The target is UPF0235 protein A2W00_00375, from an unclassified Eisenbacteria candidate, and the binder is a nanobody. The site poses a mixed chemical problem. Two helices offer arginines (R39, R42, R56) interleaved with acids (E46, D50, E92), and small nonpolar patches lie between them, around A43, L47, V51 and A89. A strand and loop add R14, R15 and A16, with A32, A33 and P34 nearby. A binder has to pair charges without placing like beside like, and still find enough nonpolar surface to bury.

Structures and rankings alike come from computation, not from measurement, and whether any of these designs really binds is unknown.

Target sequence: MSARIAVRVHPGARRAGLQGWRDDGALRIAVAAPPEGGRANRALLELLSDVLGVRRSALTLVRGASARDKVVDVRGLEAAELRRRIAVALREQEGGASD

Starting nanobody: QVQLQESGGGLVQAGGSLRLSCAASGNIVSIIAMGWYRQAPGKEREFVASIFRDGLISYADSVKGRFTISRDNAKNTVYLQMNSLKPEDTAVYYCAVSVRLAGRPYEYELYWGQGTQVTVSS

Residues are numbered sequentially along each chain, not by an antibody scheme. In the starting design, the second binding loop (CDR2) faced the helix charges: R53 formed salt bridges with target E46 and D50, D54 formed one with R42, and F52 and L56 packed nearby. In the third loop (CDR3), Y106 lay over D50, V51, A89, E92 and Q93, Y108 paired backbone to backbone with A16, and E109 formed a salt bridge with R15. Framework residues Y37, F47 and W112 touched R39 and P34. This was the first working design.

## Design 1: Y106→L

This CDR3 swap ranked lower than the working design, which stayed as it was. Y106 had packed across D50, V51, A89, E92 and Q93 and hydrogen-bonded to E92. Leucine had no confidently placed contacts. A likely reason is that leucine is nonpolar but has neither the aromatic ring nor the hydroxyl of tyrosine.

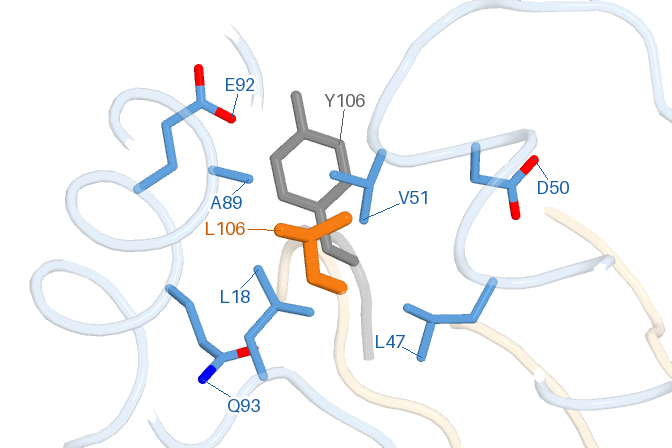
Y106→L, with the old side chain in gray, the new one in orange and target residues including D50, V51, A89 and E92 in blue. Throughout, dashed lines are the polar contacts of just the one model drawn; the text goes by what most predictions agree on, which may be fewer bonds.

## Design 2: R100→K/R104→K

With both CDR3 arginines changed to lysine, the design was predicted to bind worse, and it was set aside. R100 had no steady target contact, and R104 sat near R15, a like charge. Neither lysine was placed with confidence. Both swaps preserve positive charge, so charge alone does not account for the drop, and the contacts do not explain it.

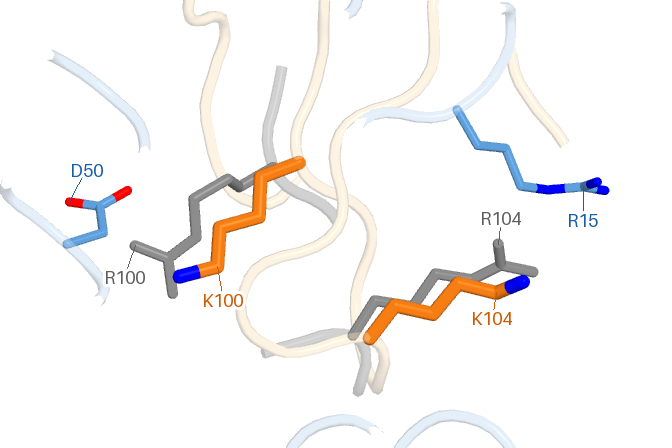
R100→K and R104→K, shown with target residues R15 and D50.

## Design 3: S50→W/R53→M

This pair in CDR2 was expected to be a weaker binder than the working design and was not kept. S50 had only grazed R39, while R53 held salt bridges with E46 and D50. The new side chains could not be placed reliably. Methionine carries no charge, so it cannot replace those salt bridges, which may have contributed; the large tryptophan was not tested separately.

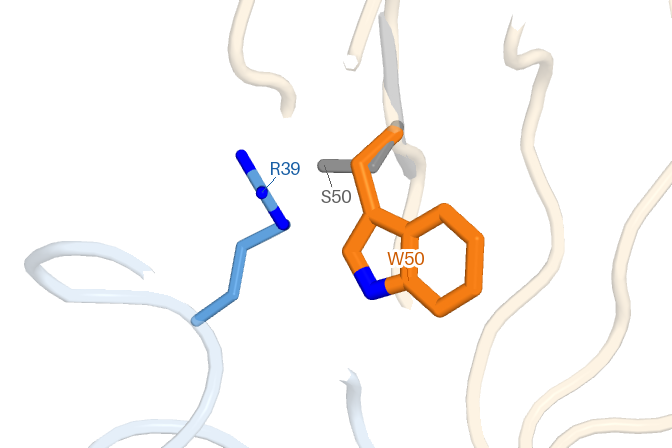
S50→W, laid onto the earlier design's pose, beside target R39.

## Design 4: E109→T

Swapping this CDR3 glutamate for threonine left the predicted ranking about level, and the working design was retained. E109 had formed a salt bridge with R15; uncharged threonine made only slight contact with R14 and R15. Elsewhere F52 shifted, gaining R39 and A43 but losing E46, and W112 lost P34. Those small gains may have offset the missing charge pair.

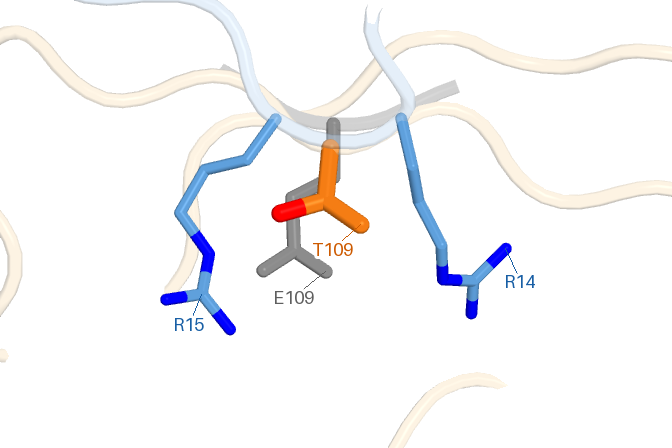
E109→T, shown with target residues R14 and R15.

## Design 5: I32→M

This single swap in the first binding loop (CDR1) ranked far higher and became the working design. I32 had only brushed E46 and D50, whereas M32 packed on A43, E46 and L47. The longer, nonpolar methionine probably reached the helix surface better. Alongside it, F52 packed on A43 and R53 gained a hydrogen bond to the backbone of E46. There were losses too: E107 came off R15, Y108 no longer packed on A16, and L110 left A32.

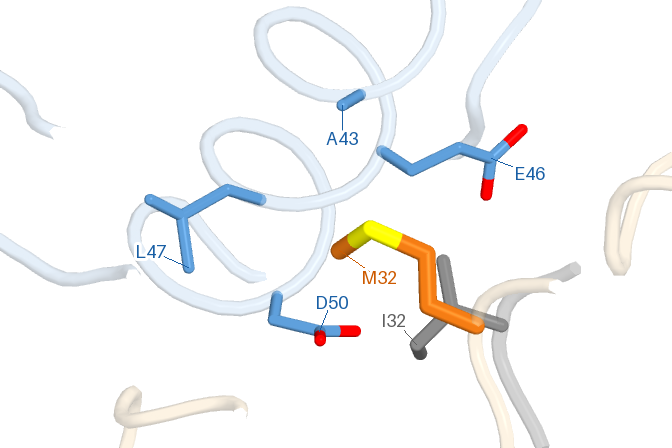
I32→M, shown with target residues A43, E46, L47 and D50.

## Design 6: Y106→I/Y108→F

Here two CDR3 tyrosines were replaced together, and the modelled interface deteriorated badly, so M32 went forward without them. I106 kept D50 and V51 but lost A89, Q93 and E92, including the hydrogen bond to E92. F108 kept its backbone pairing with A16 and its packing on L47, and it packed on D50, but the hydrogen bond Y108 had made to D50 was gone. Both replacements lack a hydroxyl, a plausible cost, though the pair cannot be separated.

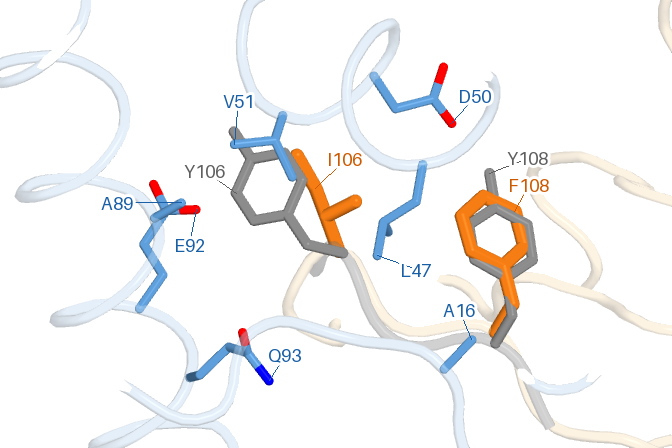
Y106→I and Y108→F, shown with target residues including A16, D50, V51 and E92.

## Design 7: R104→K/Y108→P

Predicted binding was far weaker with this pair, and the working design stood. Y108 had joined A16 through its backbone, packed on L47 and hydrogen-bonded to D50. Neither new residue had a dependable position. Proline has no backbone N–H to give and no aromatic ring, so it is poorly suited to replace that tyrosine; the share due to R104→K is unknown.

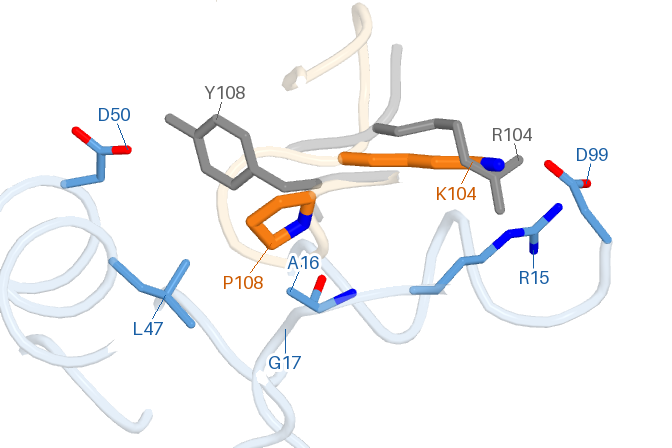
R104→K and Y108→P, laid onto the earlier design's pose, with target residues including R15, A16, L47 and D50.

## Design 8: P105→N/Y106→W

This CDR3 pair ranked lower and was not adopted. N105 gained a hydrogen bond to the backbone of E92 while still packing on that residue. W106 remained on D50, V51 and A89 but lost its contacts with E92 and Q93, and D54 stopped packing on R42. Tryptophan keeps an aromatic ring but is bulkier and has no hydroxyl, which may be why the gain at N105 was not enough.

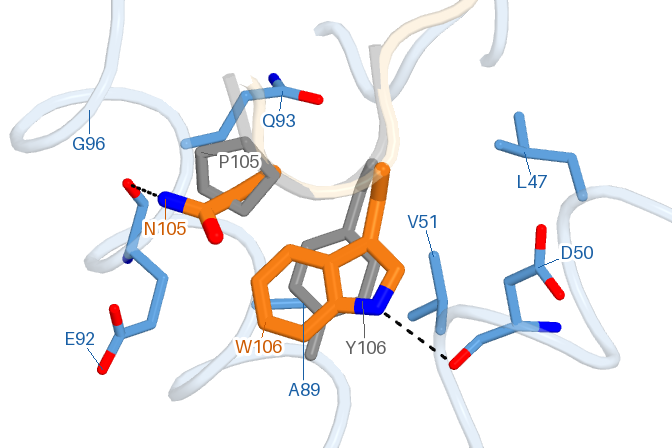
P105→N and Y106→W, shown with target residues including D50, V51, A89 and E92.

## Design 9: Y106→S/Y108→F

The design carrying both swaps was expected to be a far weaker binder, and it was dropped. S106 and F108 both lacked a confident placement, so their contacts cannot be compared with those of the two tyrosines. Serine retains a hydroxyl but is much too small to cover the surface Y106 had covered, a probable part of the loss.

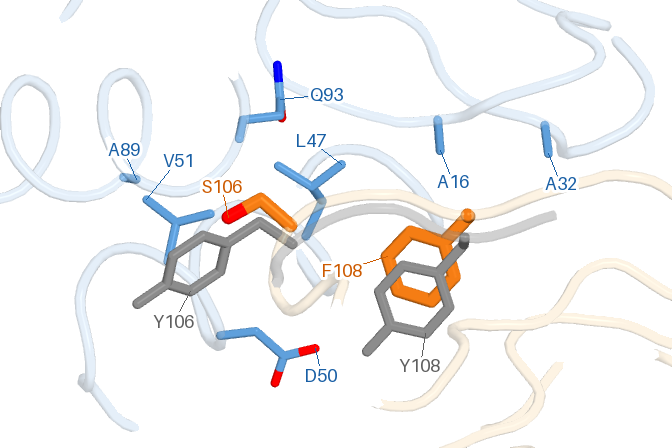
Y106→S and Y108→F, shown with target residues including A16, L47, D50 and V51.

## Design 10: D54→F/Y106→M

Joining a CDR2 swap to one in CDR3, this design ranked far lower than the working design, which was left unchanged. D54 had formed salt bridges with R42 and R56, despite lying close to the like charge of E46. Phenylalanine cannot make those pairs, and methionine lacks the ring and hydroxyl of Y106. Either loss could have mattered, but neither new side chain was reliably positioned.

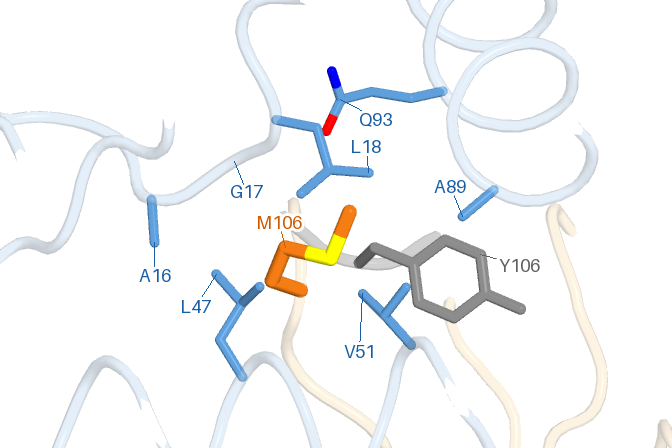
Y106→M, shown with target residues including L47, V51, A89 and Q93.

## Design 11: L56→R

Placing arginine at this CDR2 position was predicted to make binding worse, and L56 stayed. Leucine had packed on R42. The arginine still packed there, but now held a positive charge close to another. Repulsion between the two is the likely cost.

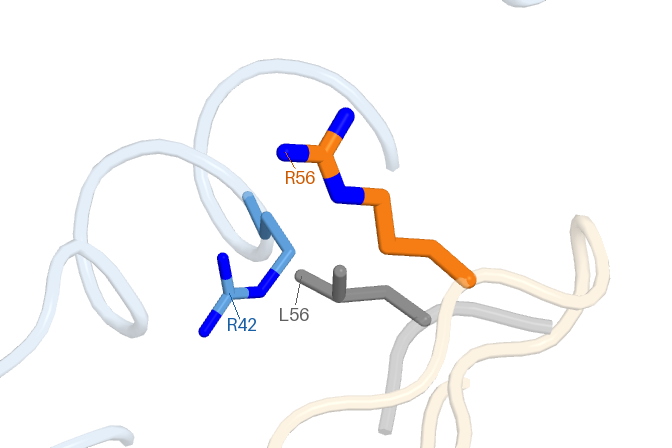
L56→R, shown with target residue R42.

## Design 12: S50→R

This swap alone in CDR2 ranked far lower, so serine was kept. S50 had made only slight contact with R39, and the arginine could not be placed with confidence. A small side chain gave way to a large one near a positively charged residue, so crowding, repulsion or both may be responsible.

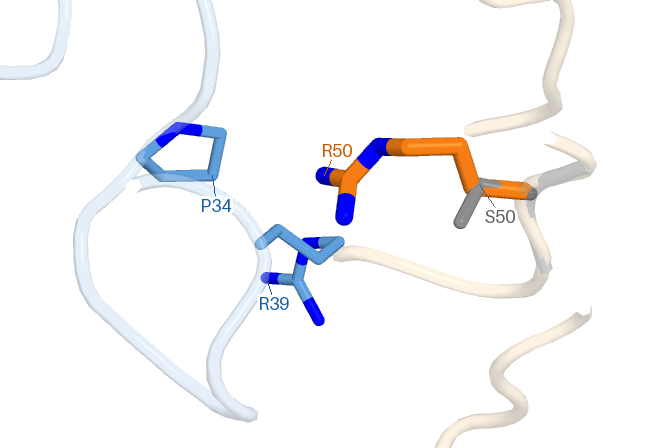
S50→R, laid onto the earlier design's pose, with target residues P34 and R39.

## Design 13: M32→N/E107→T

Changing one residue in CDR1 and one in CDR3 made the modelled interface much worse, and neither swap was carried forward. M32 had packed on A43, E46 and L47, and E107 on Q93; the replacements had no trustworthy contacts. Asparagine is shorter and polar, a poor substitute for methionine's nonpolar reach. The part played by E107→T remains open.

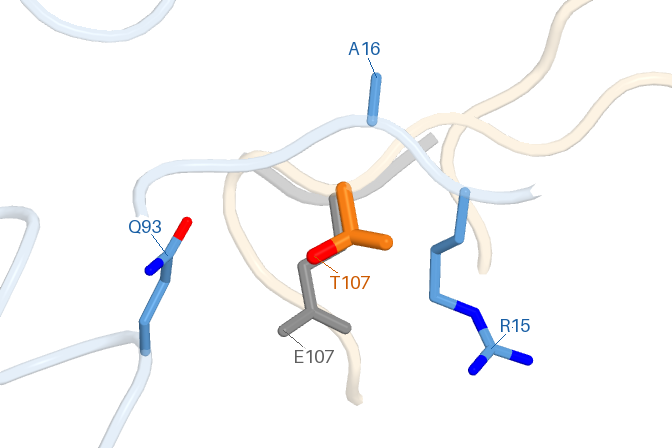
E107→T, shown with target residues R15, A16 and Q93.

## Design 14: E107→I/E109→D

These two CDR3 swaps together ranked higher, and the result became the working design. I107 kept its packing on Q93 and added R15. D109 preserved the salt bridge with R15 and also packed on it, while M32 lost contact with A43. Isoleucine's nonpolar bulk may have helped, with aspartate keeping the negative charge, but the improvement belongs to the pair.

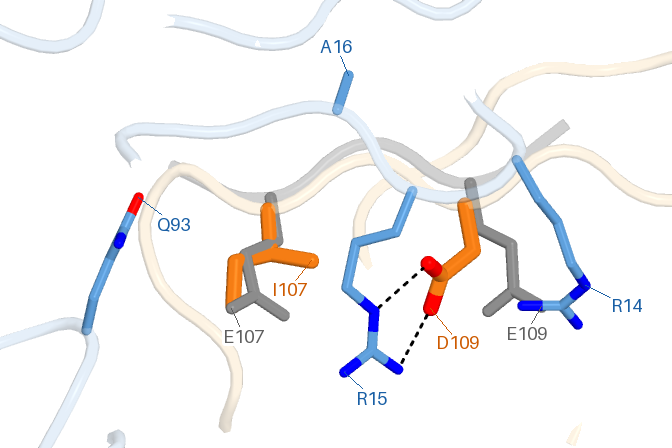
E107→I and E109→D, shown with target residues R14, R15, A16 and Q93.

## Design 15: L56→G/D109→T

With these swaps in CDR2 and CDR3, predicted binding was essentially unchanged, and the working design was kept. G56 barely met R42, and T109 made only light contact with R14 and R15 in place of the salt bridge. M32 regained A43, which may have compensated in part.

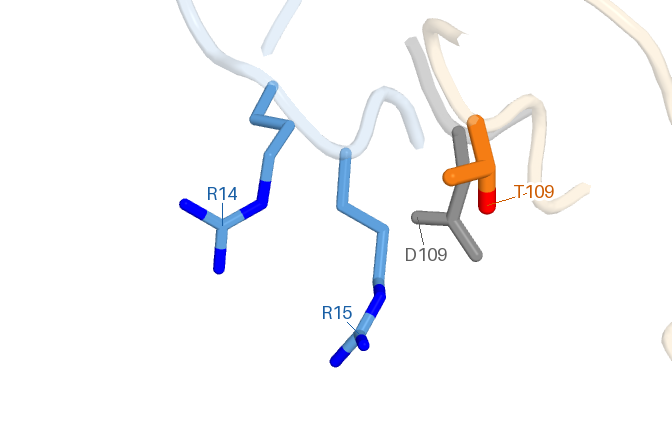
D109→T, shown with target residues R14 and R15.

## Design 16: R53→K/Y108→R

This pair was predicted to bind far worse than the working design and was rejected. R53 had formed salt bridges with E46 and D50 and a hydrogen bond to the backbone of E46, while Y108 had contacted A16, L47 and D50. Neither replacement settled into a confident position. Lysine keeps the charge of R53, so charge loss there is not the explanation; at 108, arginine gives up the aromatic ring, which may have hurt.

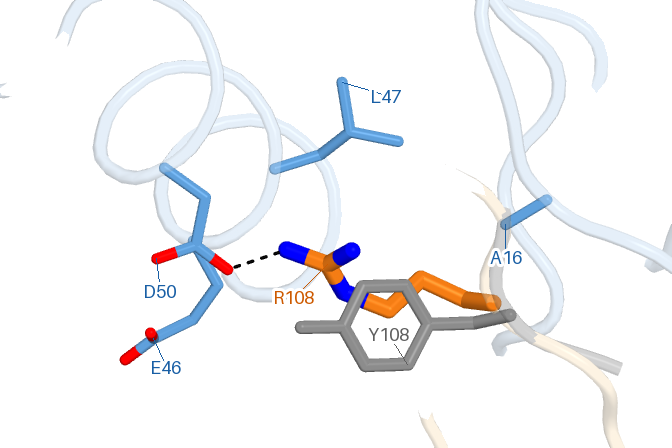
Y108→R, shown with target residues A16, E46, L47 and D50.

## Design 17: M32→Y/Y106→V

Tyrosine in CDR1 combined with valine in CDR3 ranked far lower, leaving the working design in place. M32 had packed on E46 and L47, and Y106 had covered its broad patch from D50 to Q93. Contacts for the new residues could not be read with confidence. Valine is smaller than tyrosine and cannot hydrogen-bond through its side chain, a likely handicap, although M32→Y may also have contributed.

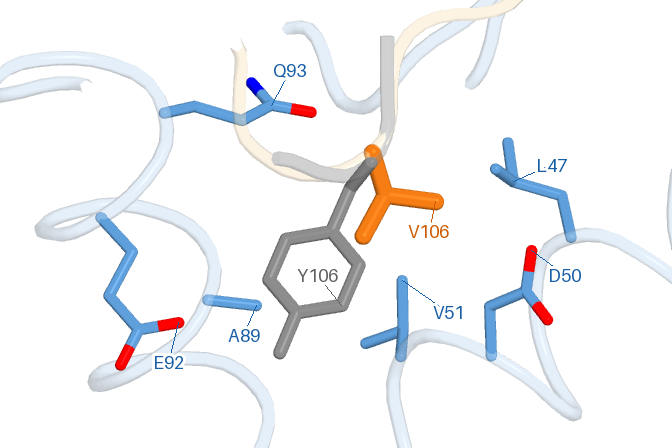
Y106→V, laid onto the earlier design's pose, with target residues including D50, V51, A89 and E92.

## Design 18: S58→D

This CDR2 swap was expected to be a weaker binder, and serine remained. S58 had only skimmed R39, while D58 formed a salt bridge with it, and M32 packed on A43 again. On paper both changes look favorable, so the contacts do not explain the lower ranking.

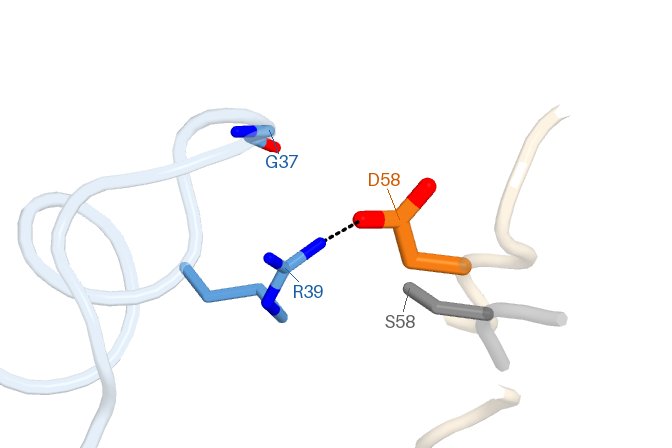
S58→D, shown with target residues G37 and R39.

## Design 19: A33→F/S98→N

One swap in CDR1 and one in CDR3 took the design far higher in the ranking, and both were carried forward. A33 had no steady target contact, whereas F33 packed on A32 and A33 of the target. N98, like S98 before it, only touched A32 lightly. The visible gain is at F33, where a large nonpolar ring probably buried more surface against the small alanines, but the swaps were not tested apart.

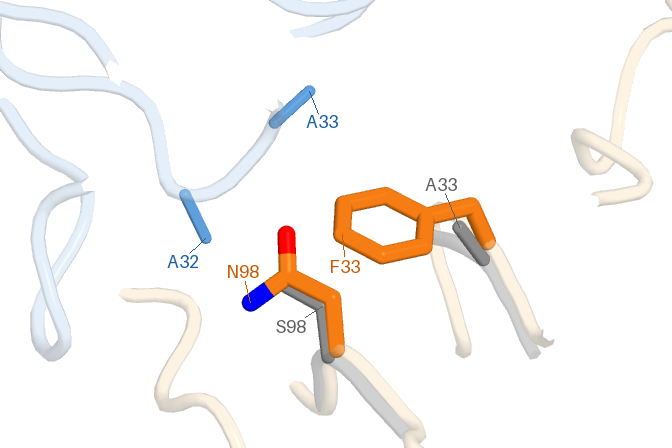
A33→F and S98→N, shown with target residues A32 and A33.

## The final design

That last design was the best overall, and it ranked far above the starting nanobody. It combined I32→M, A33→F, S98→N, E107→I and E109→D, and its predicted interface was modelled with confidence.

Final nanobody: QVQLQESGGGLVQAGGSLRLSCAASGNIVSIMFMGWYRQAPGKEREFVASIFRDGLISYADSVKGRFTISRDNAKNTVYLQMNSLKPEDTAVYYCAVNVRLAGRPYIYDLYWGQGTQVTVSS

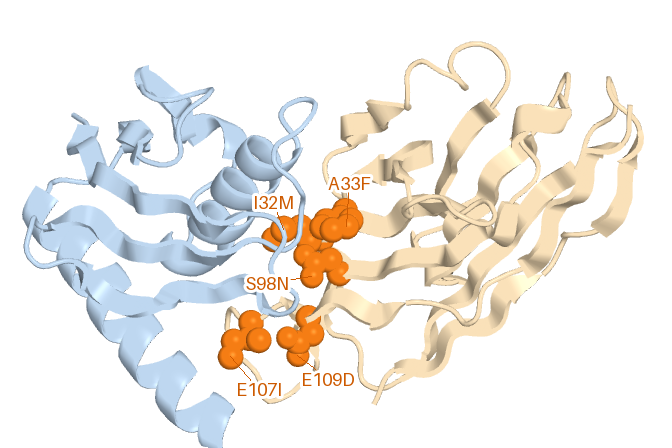
The whole final complex, with the target in pale blue, the binder in pale orange and the side chains that differ from the start as orange spheres.

## What this target wants from a binder

The predictions favor tyrosine at 106, over the patch formed by D50, V51, A89 and E92. Leucine ranked lower on its own, and isoleucine, tryptophan, serine, methionine and valine all did so alongside other swaps. None of them combines tyrosine's aromatic ring with its hydroxyl. Tyrosine is also favored at 108, beside A16, L47 and D50, though less securely, since every swap there came with another.

In CDR1, a long, flexible nonpolar side chain at 32 suits A43, E46 and L47: methionine clearly outranked isoleucine, while asparagine and tyrosine appeared only in losing pairs. Phenylalanine at 33 looks promising against A32 and A33, with the reservation that it arrived with S98→N.

For the charged helices, the predictions favor keeping R53 opposite E46 and D50, and D54 opposite R42, although the swaps tested there were never isolated. Bulk at 50 is best avoided: arginine alone ranked far lower, and tryptophan fell within a pair. Arginine at 56 put like charge against R42 and ranked lower, whereas glycine, paired with D109→T, made little difference, so the leucine itself may not be essential. Serine is preferred to aspartate at 58, despite the salt bridge aspartate gained.

Near R15, isoleucine at 107 with aspartate at 109 is the favored combination. The acid at 109 seems helpful at most, because threonine ranked about level both times, once alone and once with L56→G. The broader lesson is that a new charge pair or hydrogen bond did not guarantee a better prediction here. The clearest gains came with added nonpolar contact in CDR1, while the tyrosines in CDR3 were left in place.